# Fitting a helical minibinder to a sheet and its loops

A β-sheet offers few pockets, so a binder must bury exposed nonpolar side chains while satisfying the polar groups among them. That was the problem posed by the secretion system C-terminal sorting domain-containing protein of Rufibacter sp. DG15C. All structures and outcomes below are computed predictions, untested by experiment.

Target: MKHFILLVVVCLSFYQLPAQVRKTAPLPTDLKADAKTEAEPLTVSVFPNPTNGVINISLEGFEGKKTDLRIMNVIGNIVYREVVYDPSNHFVKSVDLNKLAKGLYYVKLDAEEYSEVRKVILR

Starting minibinder, 89 residues: DDFDKEIKKYKKELKKLEKRVEKIEDDENRENAEIMLEASKDFLKNFPKYAKKLAKQKGRKKLSKKEKRNLMNMYKLHKKFFVEELEEQ

Co-folded model of the target and the binder:
């Protein structure tokens, strides 16, 4: 029974990693490259930018990935931090920046191998 | 030290970047770049005050070597975004 359960889990893990095989397909890529955004599993959007006070941080495809969300000023002081242990596939977080001085901020997303930074202008 | 050297280098580069901001034709894009430029100018003018404040938040009078490096990395990140913003114009 234990070995059967382990075998099923391993099969599910292989099911989640088919992308490397598809990358080896030799196709004319001009239209495929354009369509890549429709199939992209990880997308970060921060809006509105510039903002008058509230931003929305939208994470697409981060399901099952522990995600560290930080907002920092230009010297690296963290003004907001949240660790999302199990985000939904369409995770959105609204953050109110109205208490902060107007200027420039950075939104940093870290999840496993993914790391992204977006600038935000607070007017 | 190495941090002072990087600040001096950025002061020279910032003069060139300021001229590029002035040439931006789109009013909204220019205003956004001006905010980034003013953040750079404020940092260069007030760095000793910012370093002292950050060290106090860590319970010390001076930044450690690691803390100076982290501050430098944030500064380089800001510069990277500023240059990238101007190159998209």

The binder's helices 2 and 3 lay across target strands carrying Leu104, Tyr106, Val117, Lys119 and Ile121, with the target's Ile75 loop and Arg123 nearby. Each variant was compared with its parent, the best design up to that point. Mutations always refer to the binder.

## Helix 3 and the nonpolar face

Phe81Tyr added a hydroxyl to a helix 3 ring resting on target Tyr106 and Val117. As a result, predicted affinity was neither appreciably gained nor lost, and the parent stayed. Tyrosine kept both contacts in a shifted pose, suggesting that the hydroxyl added little.

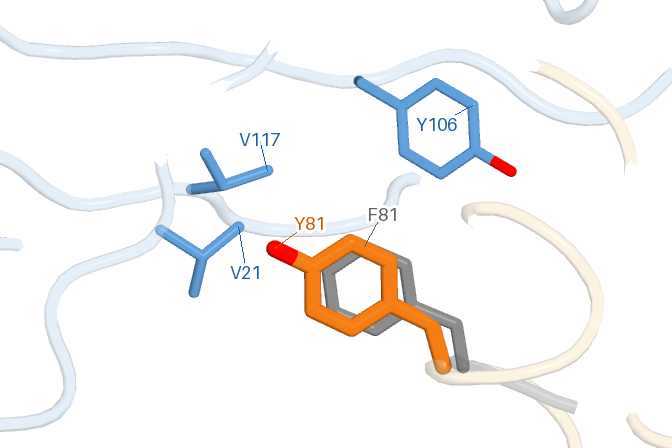
Phe81Tyr beside target Tyr106 and Val117, with the old side chain gray, the new one orange and target residues blue. Each close-up shows one of several predicted models, with close polar atoms joined by dashes; the text goes by what most predictions agree on, which may be fewer bonds.

Leu71Phe + Tyr75His + Phe81Leu changed that same ring, a leucine against target Ile75, and a tyrosine grazing target Val74. The modelled interaction was essentially unaffected, and the mutations were dropped. Phe71 still met target Ile75, while Leu81 reached only target Tyr106, so an aromatic ring at position 81 seemed dispensable here.

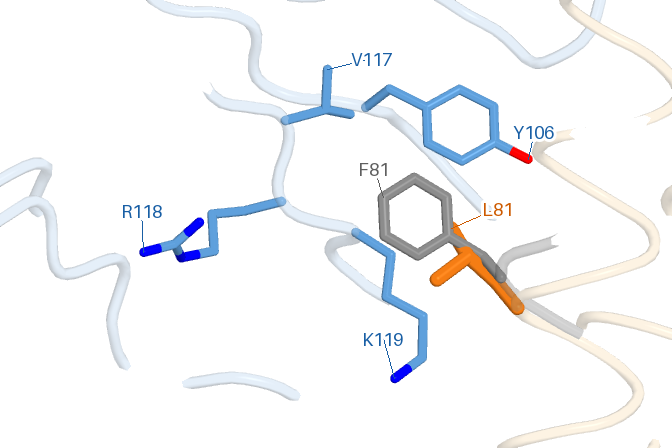
Phe81Leu with target Tyr106, Val117, Arg118 and Lys119.

Leu77Ala shortened a helix 3 residue that only brushed target Tyr106 and Val117. Bearing this mutation, the binder was predicted to bind far less strongly, and no reliable pose emerged. The leucine may have shielded the interface edge or supported neighboring side chains.

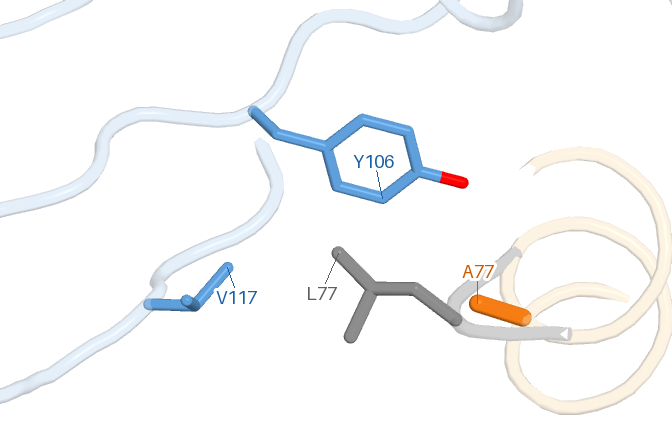
Leu77Ala with target Tyr106 and Val117.

Met36Leu + Phe43His + Tyr50Arg altered helix 2, where the methionine lay on target Leu104 and Lys119 and both rings on target Ile75. Against the parent, this variant lost heavily on predicted affinity and could not be placed with confidence. Polar groups probably suited the target's isoleucine poorly, though no mutation was tested alone.

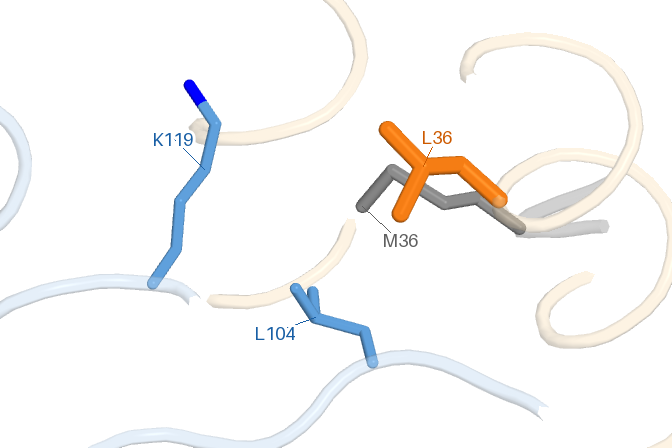
Met36Leu with target Leu104 and Lys119.

Leu77Met + His78Phe + Phe81Lys replaced the residues around target Tyr106, including the histidine hydrogen-bonded to it. With these mutations, the modelled complex seemed much more loosely bound, and its geometry was uncertain. Either losing that bond or placing a charge on a nonpolar patch could have been responsible.

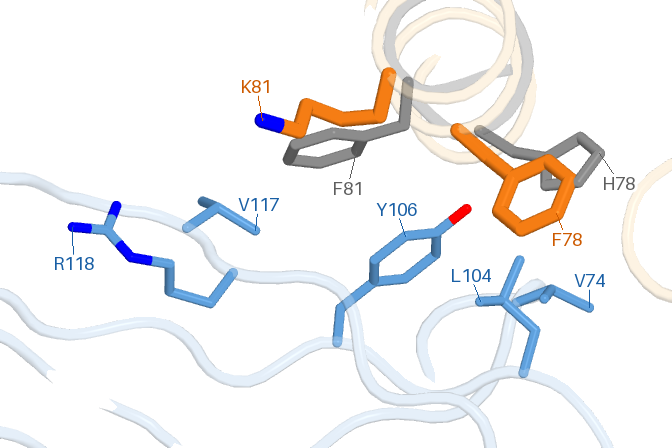
His78Phe + Phe81Lys near target Leu104, Tyr106 and Val117.

Met74Tyr + Leu77Phe + Glu85Gln changed a methionine nestled between the target's Ile75 loop and Tyr106, the nearby leucine, and a glutamate paired with target Lys119. Predicted affinity was lost as a result. With no trustworthy pose, crowding by the rings and loss of the salt bridge remained only plausible causes.

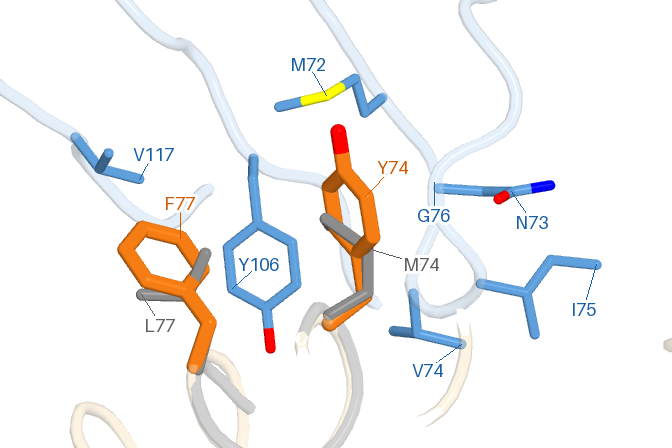
Met74Tyr + Leu77Phe near target Met72, Ile75, Tyr106 and Val117.

## The rim, from Arg123 to the Ile75 loop

Glu28Ser shortened a helix 2 residue that scarcely reached target Arg123. The predicted interaction benefited greatly, and this variant became the parent. The pose shifted, and Ser28 formed a backbone hydrogen bond to the arginine. The smaller side chain perhaps let the helix settle more favorably.

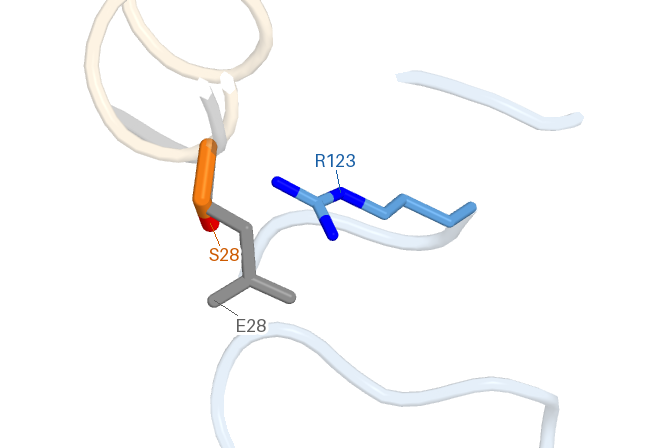
Glu28Ser beside target Arg123.

Glu84Asp trimmed a helix 3 residue with no lasting target contact. Carrying it, the binder was expected to bind less strongly. Asp84 also lacked a partner, but the pose moved and binder Phe81 lost contact with target Arg118. Aspartate's lower helix propensity may have mattered.

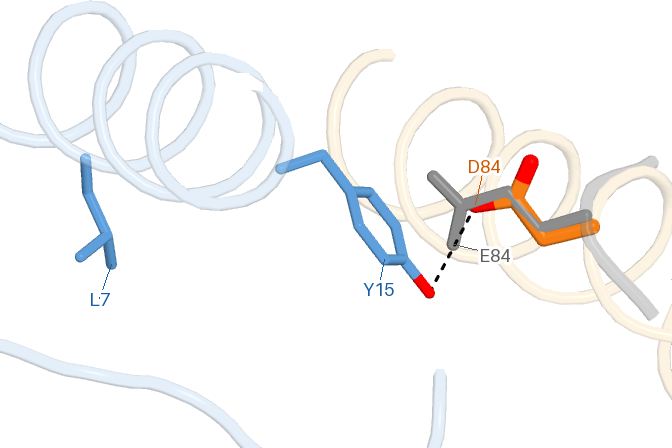
Glu84Asp with target Leu7 and Tyr15.

Lys53Asp + Leu71Ile + Asn73Asp changed the leucine on target Ile75 and two residues outside the interface. This variant lost to the parent by a wide margin on computed affinity. Ile71 only grazed target Ile75, although the shifted pose gained packing elsewhere. Poorer loop coverage or helices weakened by aspartate might explain it.

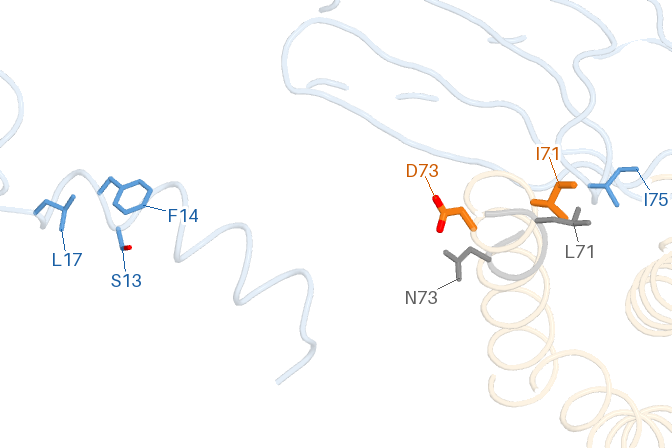
Leu71Ile + Asn73Asp with target Phe14, Leu17 and Ile75.

Leu54Val + Lys76Arg + Glu85Tyr altered a helix 2 leucine on target Ile75, a lysine without a target partner, and the salt bridge to target Lys119. The predicted complex seemed far looser, with no dependable pose. Reduced reach toward the loop and the missing charge were both possible causes.

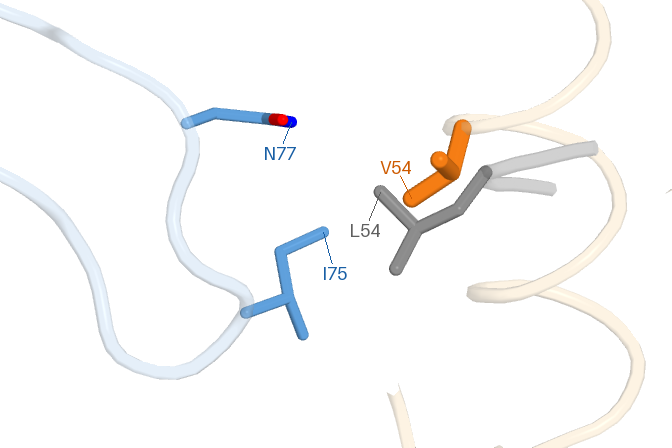
Leu54Val near target Ile75 and Asn77.

## The middle of the sheet and the binder's outer positions

Glu18Lys + Phe43Ile + His78Thr changed a noncontacting helix 1 residue, the ring on target Ile75, and the histidine that touched target Leu104 and bonded to target Tyr106. Predicted affinity was gained, making this the new parent. Ile43 now lay on target Val74, Thr78 made both backbone and side-chain hydrogen bonds with target Tyr106, and binder Ala39 reached target Leu104. Smaller side chains may have allowed a closer fit, but the credit could not be divided.

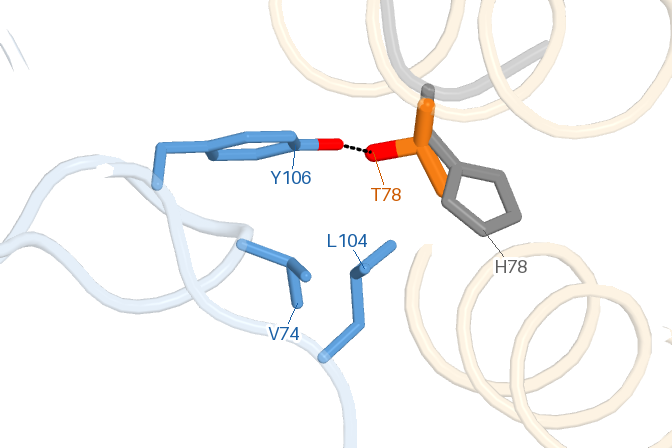
His78Thr with target Val74, Leu104 and Tyr106.

Lys41Gln removed a helix 2 charge that had no steady target partner. The computed interaction was about the same, and the parent stayed. Glutamine made no contact either, which likely explained the indifference.

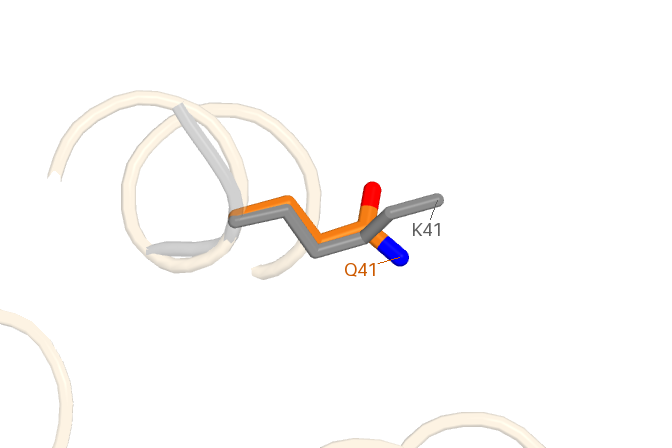
Lys41Gln, with no target residue close enough to draw.

Phe3Tyr + Met36Ile + Phe82Leu changed two noncontacting rings, in helices 1 and 3, and the methionine then lying on target Lys119 and Ile121. With these mutations the binder was predicted to bind more strongly, and all were carried forward. Ile36 kept both contacts and added target Leu104. Its branched shape plausibly fitted between the strands, although the other mutations could have helped indirectly.

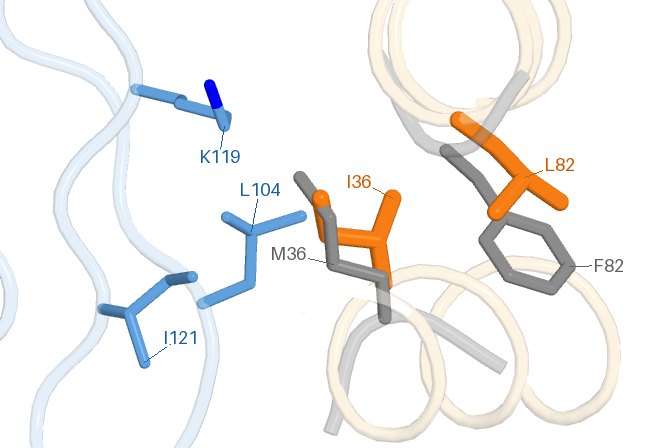
Met36Ile + Phe82Leu with target Leu104, Lys119 and Ile121.

Ser28Asp + Ile36Met + Ile43Phe replaced the serine, by then in only marginal contact with target Arg123, and reverted the isoleucines on the sheet and on target Val74. Against the parent, the variant lost on predicted affinity. Asp28 gained a salt bridge and backbone hydrogen bond to the arginine, but Met36 missed target Ile121 and Phe43 returned to target Ile75. The packing changes apparently outweighed any polar gain.

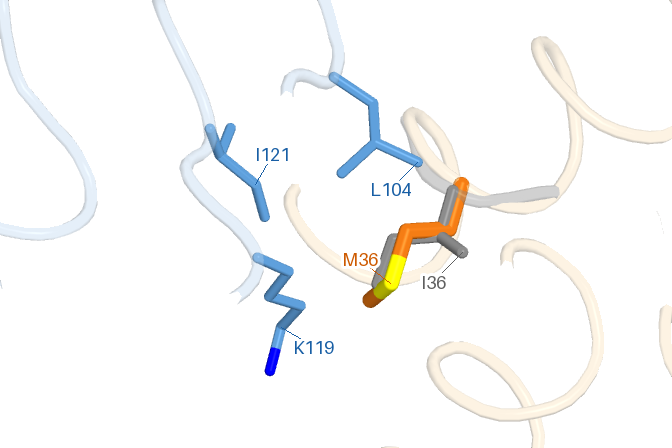
Ile36Met with target Leu104, Lys119 and Ile121.

## Hydrogen bonds and salt bridges across the site

Gln57Pro + Met74Ile + Thr78Val replaced the hydrogen-bond partners of target Asn77 and Tyr106, along with the methionine spanning loop and sheet. The modelled complex seemed much more loosely bound. Those bonds vanished, Ile74 touched only target Ile75, and binder Leu54 left that residue. Valine resembles threonine but lacks its hydroxyl, and proline disrupts helices, so several causes probably combined.

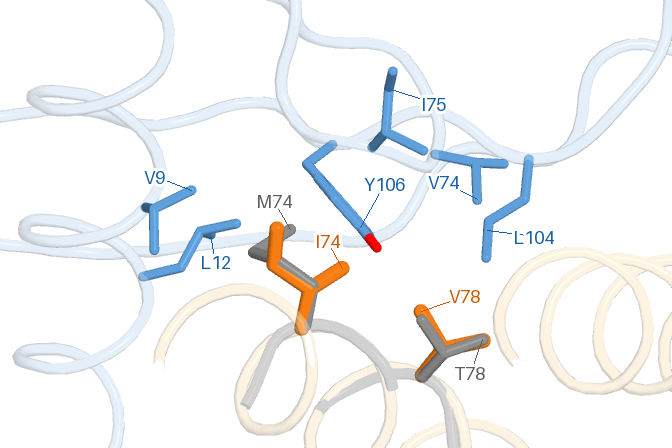
Met74Ile + Thr78Val near target Val74, Ile75, Leu104 and Tyr106.

Asn32Lys + Ile36Tyr + Leu71Met changed a helix 2 asparagine that lay on target Ile121 and bonded to target Arg123, plus the isoleucine on the sheet and the leucine on target Ile75. Much predicted affinity was lost. Lys32 found no partner, Met71 only skimmed the loop, and binder Thr78 lost its backbone bond. Repulsion from the arginine or the tyrosine's bulk may have displaced the binder.

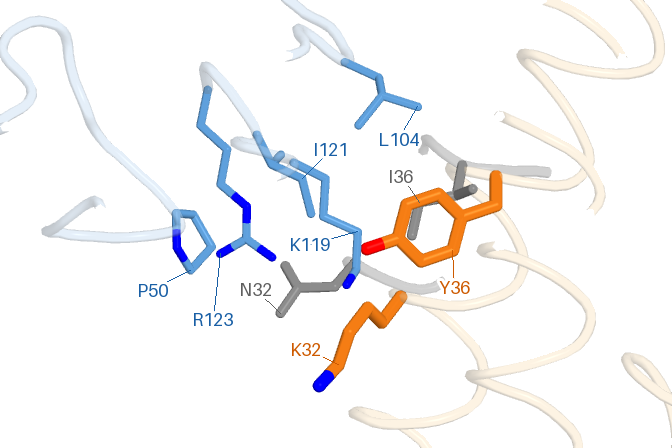
Asn32Lys + Ile36Tyr near target Leu104, Lys119, Ile121 and Arg123.

Glu85Asp shortened the helix 3 acid paired with target Lys119. The predicted interaction was largely unaffected, and the parent was retained. The salt bridge survived, suggesting that side-chain length mattered little while the charge remained.

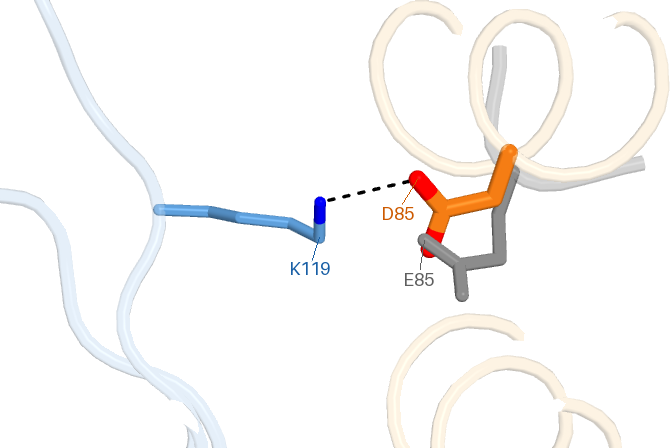
Glu85Asp beside target Lys119.

Asn32Asp + Ile43Gln + Gln57Ser altered the partners of target Arg123, Val74 and Asn77, respectively. So mutated, the binder was expected to bind less strongly. Asp32 formed a salt bridge with the arginine and Gln43 bonded to the valine's backbone, but Ser57 lost its partner and binder Leu54 left target Ile75. The new polar contacts seemingly failed to repay a weaker hold on the loop.

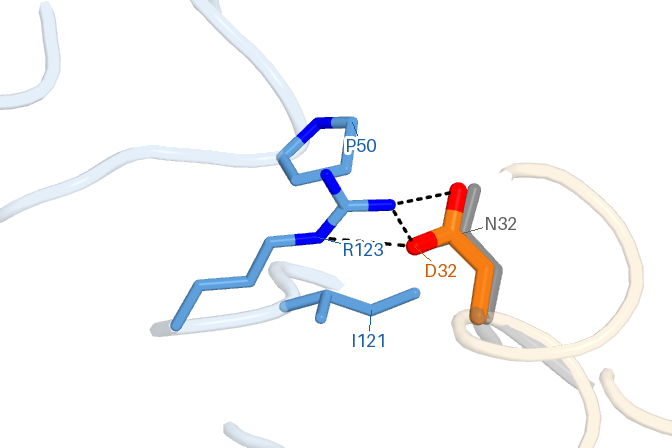
Asn32Asp with target Pro50, Ile121 and Arg123.

## The whole interface

The best design carried Phe3Tyr + Glu18Lys + Glu28Ser + Met36Ile + Phe43Ile + His78Thr + Phe82Leu. It was predicted to bind far better than the starting design, with a confidently modelled interface.

Final sequence: DDYDKEIKKYKKELKKLKKRVEKIEDDSNRENAEIILEASKDILKNFPKYAKKLAKQKGRKKLSKKEKRNLMNMYKLTKKFLVEELEEQ

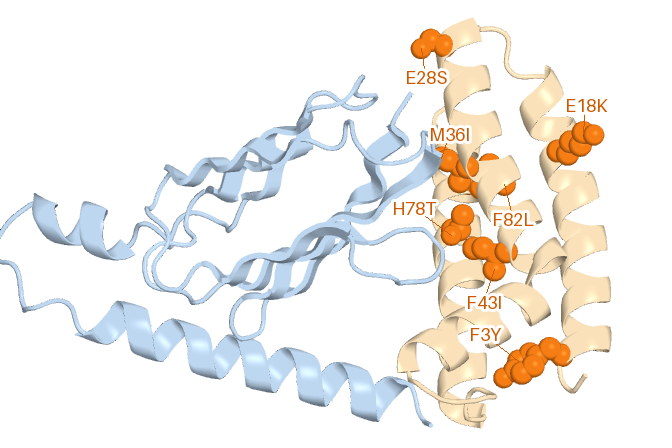
The final complex, with the target pale blue, the binder pale orange and side chains that differ from the start as orange spheres.

The predictions favored a continuous nonpolar face. On the binder, Ile35, Ile36 and Ala39 covered the region of target Leu104 and Ile121. Binder Ile43, Tyr50, Leu54 and Leu71 surrounded target Val74 and Ile75, while the flexible binder Met74 linked that loop to target Tyr106, against which binder Leu77 and Phe81 also rested.

Among polar residues, they favored a small serine at binder position 28, Thr78 for target Tyr106, Gln57 for target Asn77, Glu31 and Asn32 for target Arg123, and either acid at position 85 for target Lys119.

They disfavored alanine at binder position 77 and aspartate at 84, despite the sparse contacts there. Less certainly, because the mutations came in groups, they argued against charges on the nonpolar face, bulky rings at 36 or 74, proline within a helix, a nonpolar residue at 78, and giving up close packing for an extra salt bridge.